The target was a putative nucleic acid-binding protein from Bernardetia that contains a PIN domain. Its binding site was mostly helical, with nonpolar side chains set among charged and polar ones.

Target sequence: MKPTLFDTDTLSFFLRNENKNEKKVTQKINEYLKEHEKFTISIITYYELLNGLYFGDSEERTTEIELLLNNHTILPLSKKAAQKAAQIYTKLRSEGNSIAHNDILIAATAIVENLVLITNNNKHFDRIEELKTENWTK

Starting binder, an 86-residue miniprotein: SRAQARRIARVLRILARLPGRVRARAAVAPPAQGRQLRREARVVDTLYQRMQRVQAVSRRGEDPINADIQLGKTEGIIEQTELDMQ

Backbone model:
């Protein structure tokens, strides 16, 4: 399997203690981790997750998730990714398209790090030409 | 599988002793580090019960993919907790 960047939704499947209804995604996550040992997320995805945890979850759940994620790769927002994000934003705006800033930053991280973004929201990202995506829910 | 069953059993043996080791380290650590380690020990307490349930399911020959995922997550938490104790 190619090196990937997980989006927030894909990460949520990994964080669940059990979810038999999402069998295909869970199987692909397991296969990926057998080959690569660790998955990768953006610092932006990590920030988004912490927003939810600090707002509404227990101290124990927050600690568990921080322990889990510290065992995996969390990529910082690099200068190259910020420059790429600005280019993507400017192009999308000139085309009349709107994508959330956090999604643009995540996409830019995947592009500059040469990672495939795993997402089930392909419509959000299809307008970003340089971005490779896969949907593991299908 | 027999390999997965051995892996679950090994993890359970580690989890049986790990919370006590973490709390012992917390008792002699600086206050902020001690508070963090005690939070981690409580997380490890919950992992023991969770892995016991995984073991029961695995003994019935059920859900080997979930068992692999839960093992990997638990082993990762063990590793990170060990690093936090130095």

The binder's second helix lay along target residues Glu59 to Leu67, while its third reached from Thr26 and Lys34 across Phe14 to Leu68 and Asn70. All structures and binding effects described here were computed, not measured.

## Round 1: Asn66

Mutating binder asparagine 66 to glutamine was predicted to be severely damaging. Asn66, in the third helix, had only grazed target Glu18, and the variant could not be placed confidently. So faint a contact did not explain the loss.

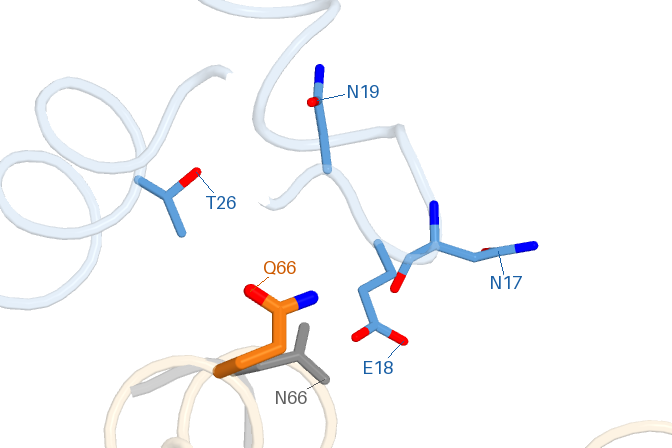
Asparagine 66 to glutamine, overlaid on the earlier pose near target Asn17, Glu18, Asn19 and Thr26 (old side chain gray, new orange, target blue). These views use one predicted model apiece and draw its polar contacts as dashes; the text follows the consensus of the predictions, so the two can differ.

## Round 2: Thr46

With threonine 46 changed to alanine, the binder came out behind in the prediction. This second-helix threonine had no steady target contact, yet removing its hydroxyl and methyl groups left the binding arrangement uncertain.

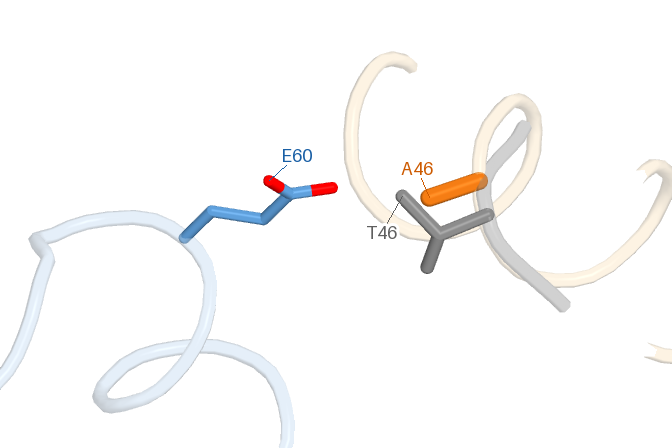
Threonine 46 to alanine beside target Glu60.

## Round 3: Val43

Valine 43 to threonine greatly reduced predicted binding. From the second helix, Val43 had nestled against target Thr63, Glu64 and Leu67; the variant had no reliable pose. Threonine resembles valine in shape but replaces a methyl with a hydroxyl, which was probably costly to bury.

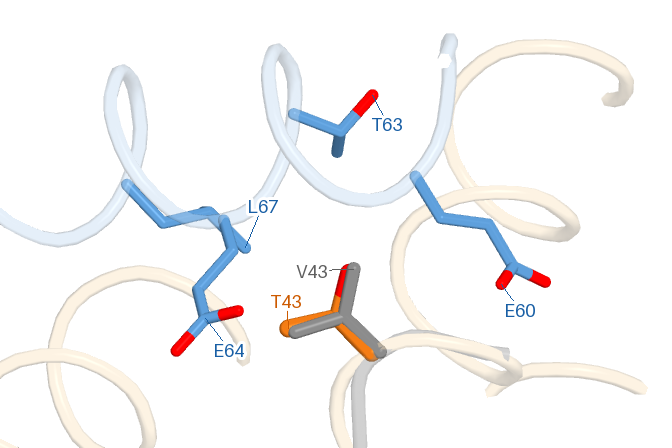
Valine 43 to threonine, overlaid on the earlier pose among target Glu60, Thr63, Glu64 and Leu67.

## Round 4: Val44 and Gln49

Valine 44 to alanine with glutamine 49 to arginine came out ahead in the prediction, becoming the running best. Neither second-helix position held a steady target contact before or after, suggesting an indirect effect. Binder Thr46 and Asp68 gained hydrogen bonds to target Glu60 and Asn30, respectively. Meanwhile, binder Ile65 left Asn30, and Gln70 lost its bond to the target's Asn17 backbone.

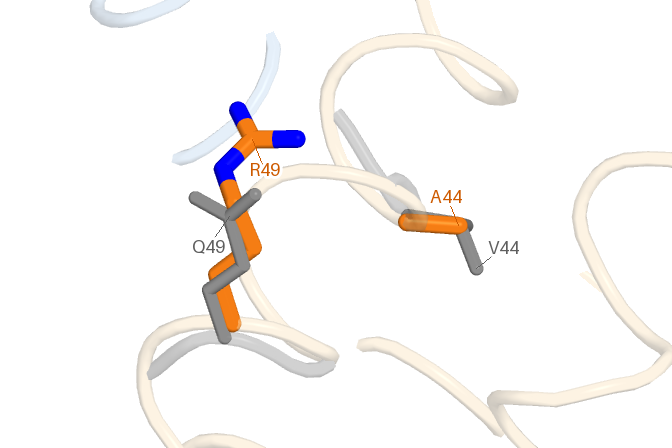
Valine 44 to alanine and glutamine 49 to arginine.

## Round 5: Thr46 and Asn66

Combining threonine 46 to alanine with asparagine 66 to glutamine gave a binder expected to be much weaker. No dependable pose emerged. Alanine could not keep Thr46's hydrogen bond to target Glu60, but each mutation had already fared poorly alone.

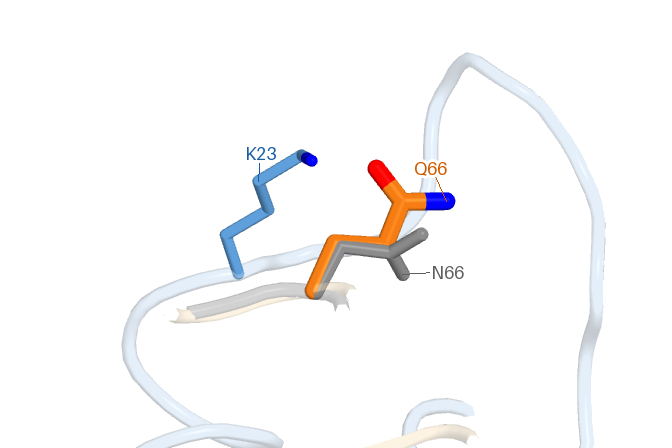
Asparagine 66 to glutamine, overlaid on the earlier pose near target Lys23.

## Round 6: Asn66

Asparagine 66 to glutamine, made alone on the running best, sharply reduced predicted binding. Asn66 now had no steady target contact, yet an extra methylene again left the pose unresolved. Its role may have been structural.

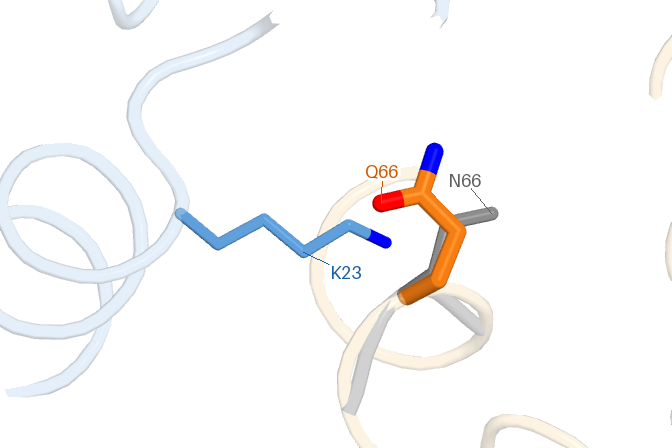
Asparagine 66 to glutamine, overlaid on the earlier pose beside target Lys23.

## Round 7: Arg39

After mutation of arginine 39 to glutamine, the design was predicted to bind more weakly. Arg39, in the second helix, had rested against target Glu59 and Thr63 and formed a salt bridge with Glu59. Glutamine hydrogen-bonded to both and still leaned on Glu59, but neutral bonds apparently could not replace a positive charge on this acidic surface.

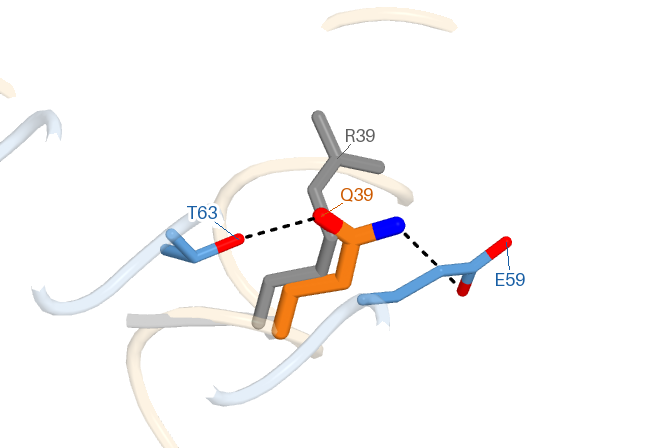
Arginine 39 to glutamine with target Glu59 and Thr63.

## Round 8: Arg39 and Glu40

Arginine 39 to alanine with glutamate 40 to aspartate fell far behind in the prediction, yielding no trustworthy pose. Alanine could not form the salt bridge to target Glu59, and the shorter aspartate might not have reached target Leu67 as Glu40 had. Their effects could not be separated.

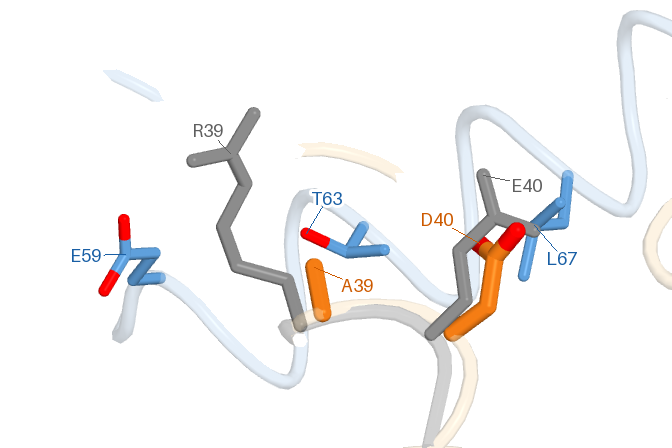
Arginine 39 to alanine and glutamate 40 to aspartate, overlaid on the earlier pose near target Glu59, Thr63 and Leu67.

## Round 9: Thr46 and Gln52

Threonine 46 to arginine with glutamine 52 to arginine was predicted to be very damaging. Arg46 replaced the hydrogen bond to target Glu60 with packing and a salt bridge, while second-helix position 52 stayed clear of the target. The contacts did not explain the decline: a new charge pair was no guarantee of improvement.

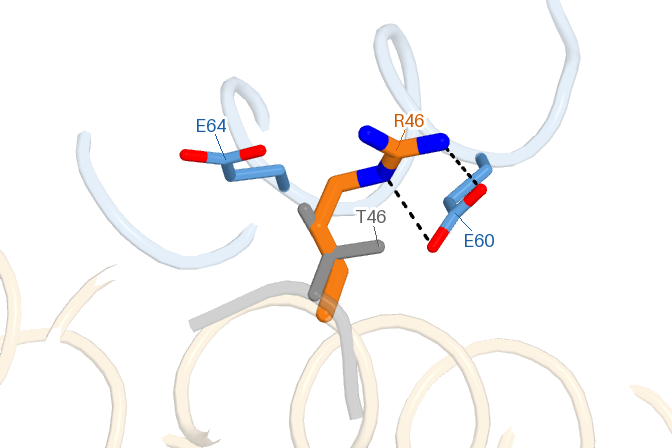
Threonine 46 to arginine near target Glu60 and Glu64.

## Round 10: Thr81

Threonine 81 to valine greatly improved predicted binding and was carried forward. In the third helix, Thr81 had only brushed target Leu67, whereas valine packed against it. This reversed the chemistry of round 3, and a methyl probably suited the leucine better than a hydroxyl. Binder Arg42 and Arg50 also settled against target Glu60 and Asn17, respectively, while Val43 lost touch with Leu67.

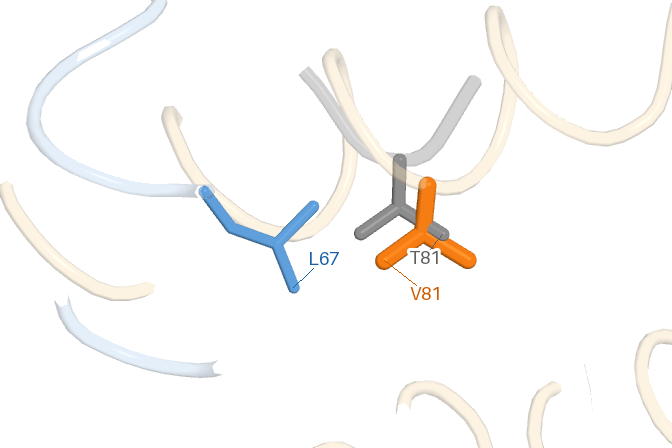
Threonine 81 to valine beside target Leu67.

## Round 11: Gln52

Glutamine 52 to arginine alone was expected to give a weaker binder. Neither residue made steady target contact, so the cause was unclear. This mutation may therefore have contributed to the loss in round 9.

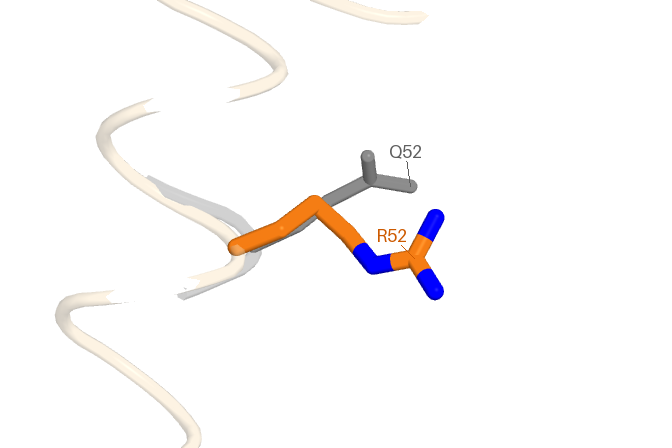
Glutamine 52 to arginine.

## Round 12: Arg50 and Val81

With arginine 50 changed to isoleucine and valine 81 to threonine, predicted binding was greatly reduced. The variant could not be positioned reliably. Second-helix Arg50 had touched target Asn17 and formed a salt bridge with Glu64, despite the nearby positive charge of target Arg61. Isoleucine could not supply that bridge, but the pair also undid the favorable valine at Leu67, so Arg50's share remained unknown.

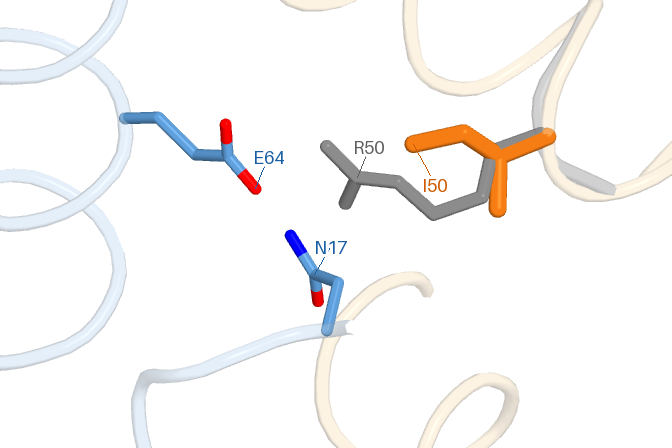
Arginine 50 to isoleucine, overlaid on the earlier pose near target Asn17 and Glu64.

## Round 13: Val28

Valine 28 to threonine was predicted to be advantageous and joined the running best. This first-helix position had no steady target contact in either form, so any benefit was presumably indirect. Binder Val43 regained target Leu67, while Arg50 left target Asn17 and the Gly76 backbone lost a hydrogen bond to target Asn71.

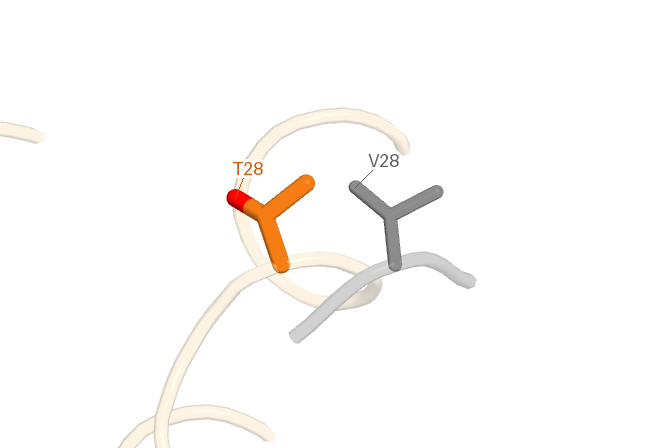
Valine 28 to threonine.

## Round 14: Gln80

Glutamine 80 to arginine came out behind in the prediction. Both third-helix side chains lay against target Leu67 and Asn70, so the added charge found no acidic partner. Binder Gly76 recovered its bond to target Asn71, but Val43 slipped off Leu67, possibly the costlier change.

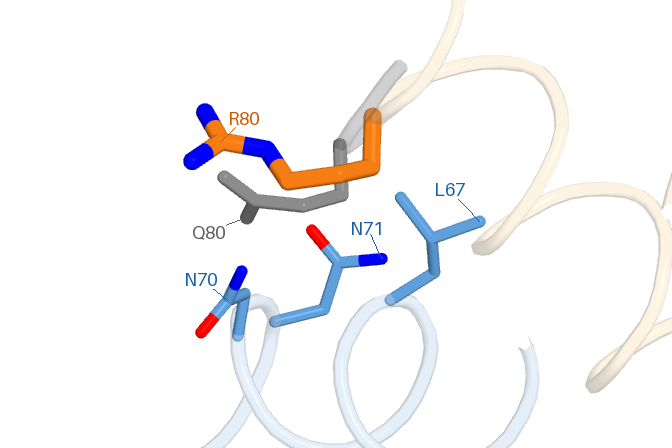
Glutamine 80 to arginine near target Leu67, Asn70 and Asn71.

## Round 15: Thr28 and Arg49

Reverting threonine 28 to valine and arginine 49 to glutamine left predicted binding essentially unchanged, and the running best stood. Neither position engaged the target before or after. Their joint dispensability cautioned against crediting either residue heavily for earlier gains.

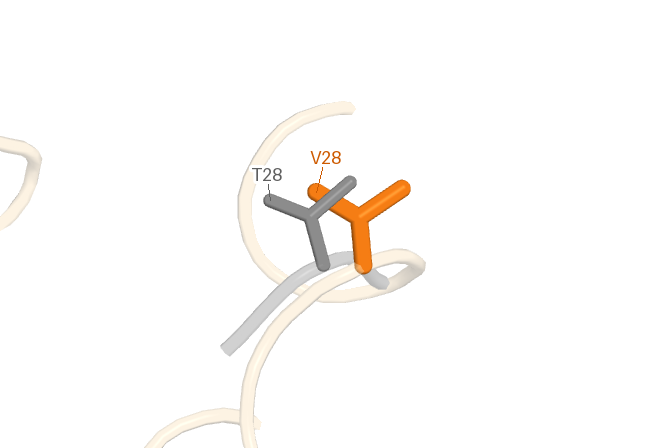
Threonine 28 to valine and arginine 49 to glutamine.

## Round 16: Arg39 and Ile65

The design carrying arginine 39 to phenylalanine and isoleucine 65 to valine was predicted to bind more weakly. Phe39 kept the packing against target Glu59 and Thr63, and third-helix Val65 kept that against Gln27. Although binder Gly76 bonded to target Asn71, Arg42 lost its salt bridge to Glu59 and Val43 its contact with Leu67. Either mutation could have been responsible.

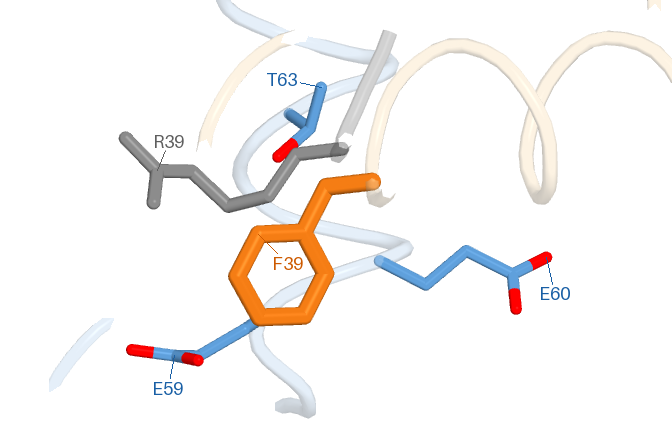
Arginine 39 to phenylalanine near target Glu59, Glu60 and Thr63.

## Round 17: Ser58

Serine 58 to alanine was predicted to be tolerated, without displacing the running best. Neither residue at this second-helix position made steady target contact, and the hydroxyl appeared dispensable.

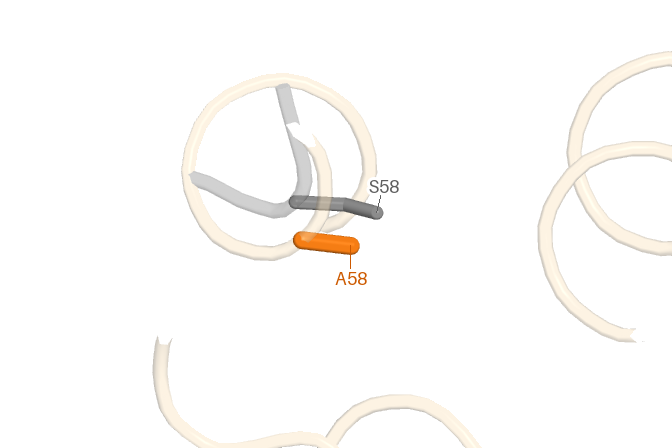
Serine 58 to alanine.

## Round 18: Val43 and Lys73

Valine 43 to arginine with lysine 73 to asparagine was expected to make a far weaker binder. No convincing pose was found. Arginine was probably too bulky and polar for Val43's niche among target Glu60, Thr63, Glu64 and Leu67. Third-helix Lys73 had lain against target Phe14 and Leu68 and hydrogen-bonded to the Phe14 backbone, a reach asparagine probably lacked. Either change might have sufficed.

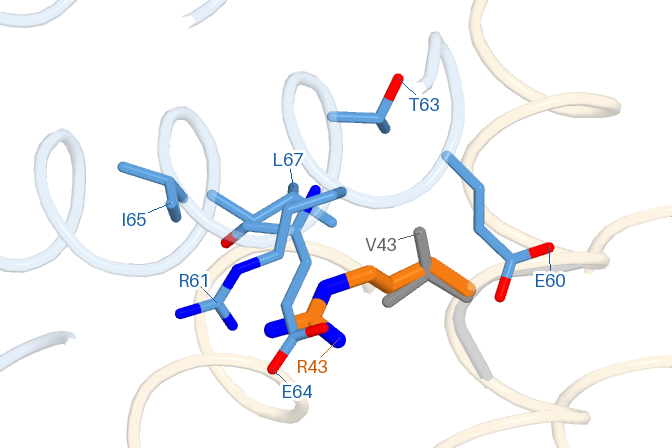
Valine 43 to arginine, overlaid on the earlier pose near target Glu60, Thr63, Glu64 and Leu67.

## Round 19: Gly76

Glycine 76 to alanine left predicted binding about the same and was not kept. The added methyl turned a glancing third-helix contact with target Asn71 into packing, and binder Glu79 gained a hydrogen bond to that residue. These extra contacts brought no evident benefit.

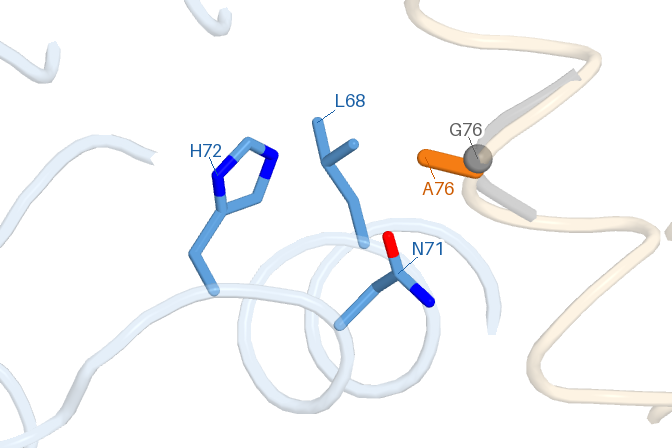
Glycine 76 to alanine near target Leu68, Asn71 and His72.

## What the predictions favored

The best design, from round 13, had a confidently modelled interface and was predicted to bind much more tightly than the start. It carried valine 28 to threonine, valine 44 to alanine, glutamine 49 to arginine and threonine 81 to valine.

Final sequence: SRAQARRIARVLRILARLPGRVRARAATAPPAQGRQLRREARVADTLYRRMQRVQAVSRRGEDPINADIQLGKTEGIIEQVELDMQ

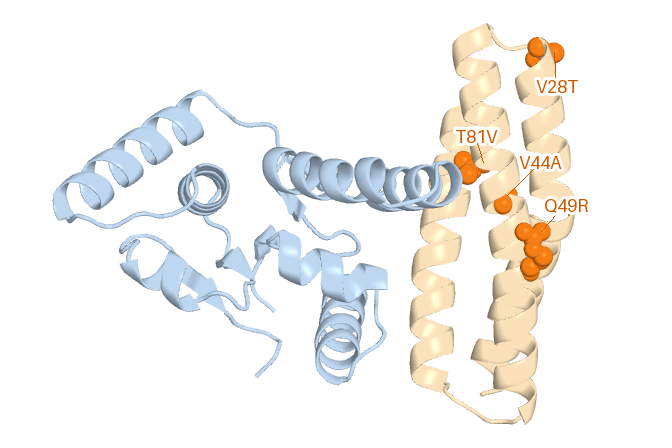
The final complex, with the target pale blue, the binder pale orange and the changed side chains as orange spheres.

The predictions favored nonpolar cover around target Leu67, with the clearest evidence for valine over threonine at binder positions 43 and 81. Binder Glu40, Ile77 and Gln80 completed that cover.

Along the target's acidic stretch, they favored arginine at binder position 39, although its salt bridge was absent from the final model, and threonine at 46, bonded to Glu60. Binder Arg42 and Arg50 paired with target Glu59 and Glu64. Further along the site, binder Lys73 reached target Phe14, Asp68 paired with Lys34, and Ile65 and Ile69 covered Thr26, Gln27 and Asn30. None of these last six binder residues was tested alone.

The predictions argued against polar replacements for the two valines, arginine at binder positions 52 and 80, and lengthening Asn66, even though that residue scarcely met the target.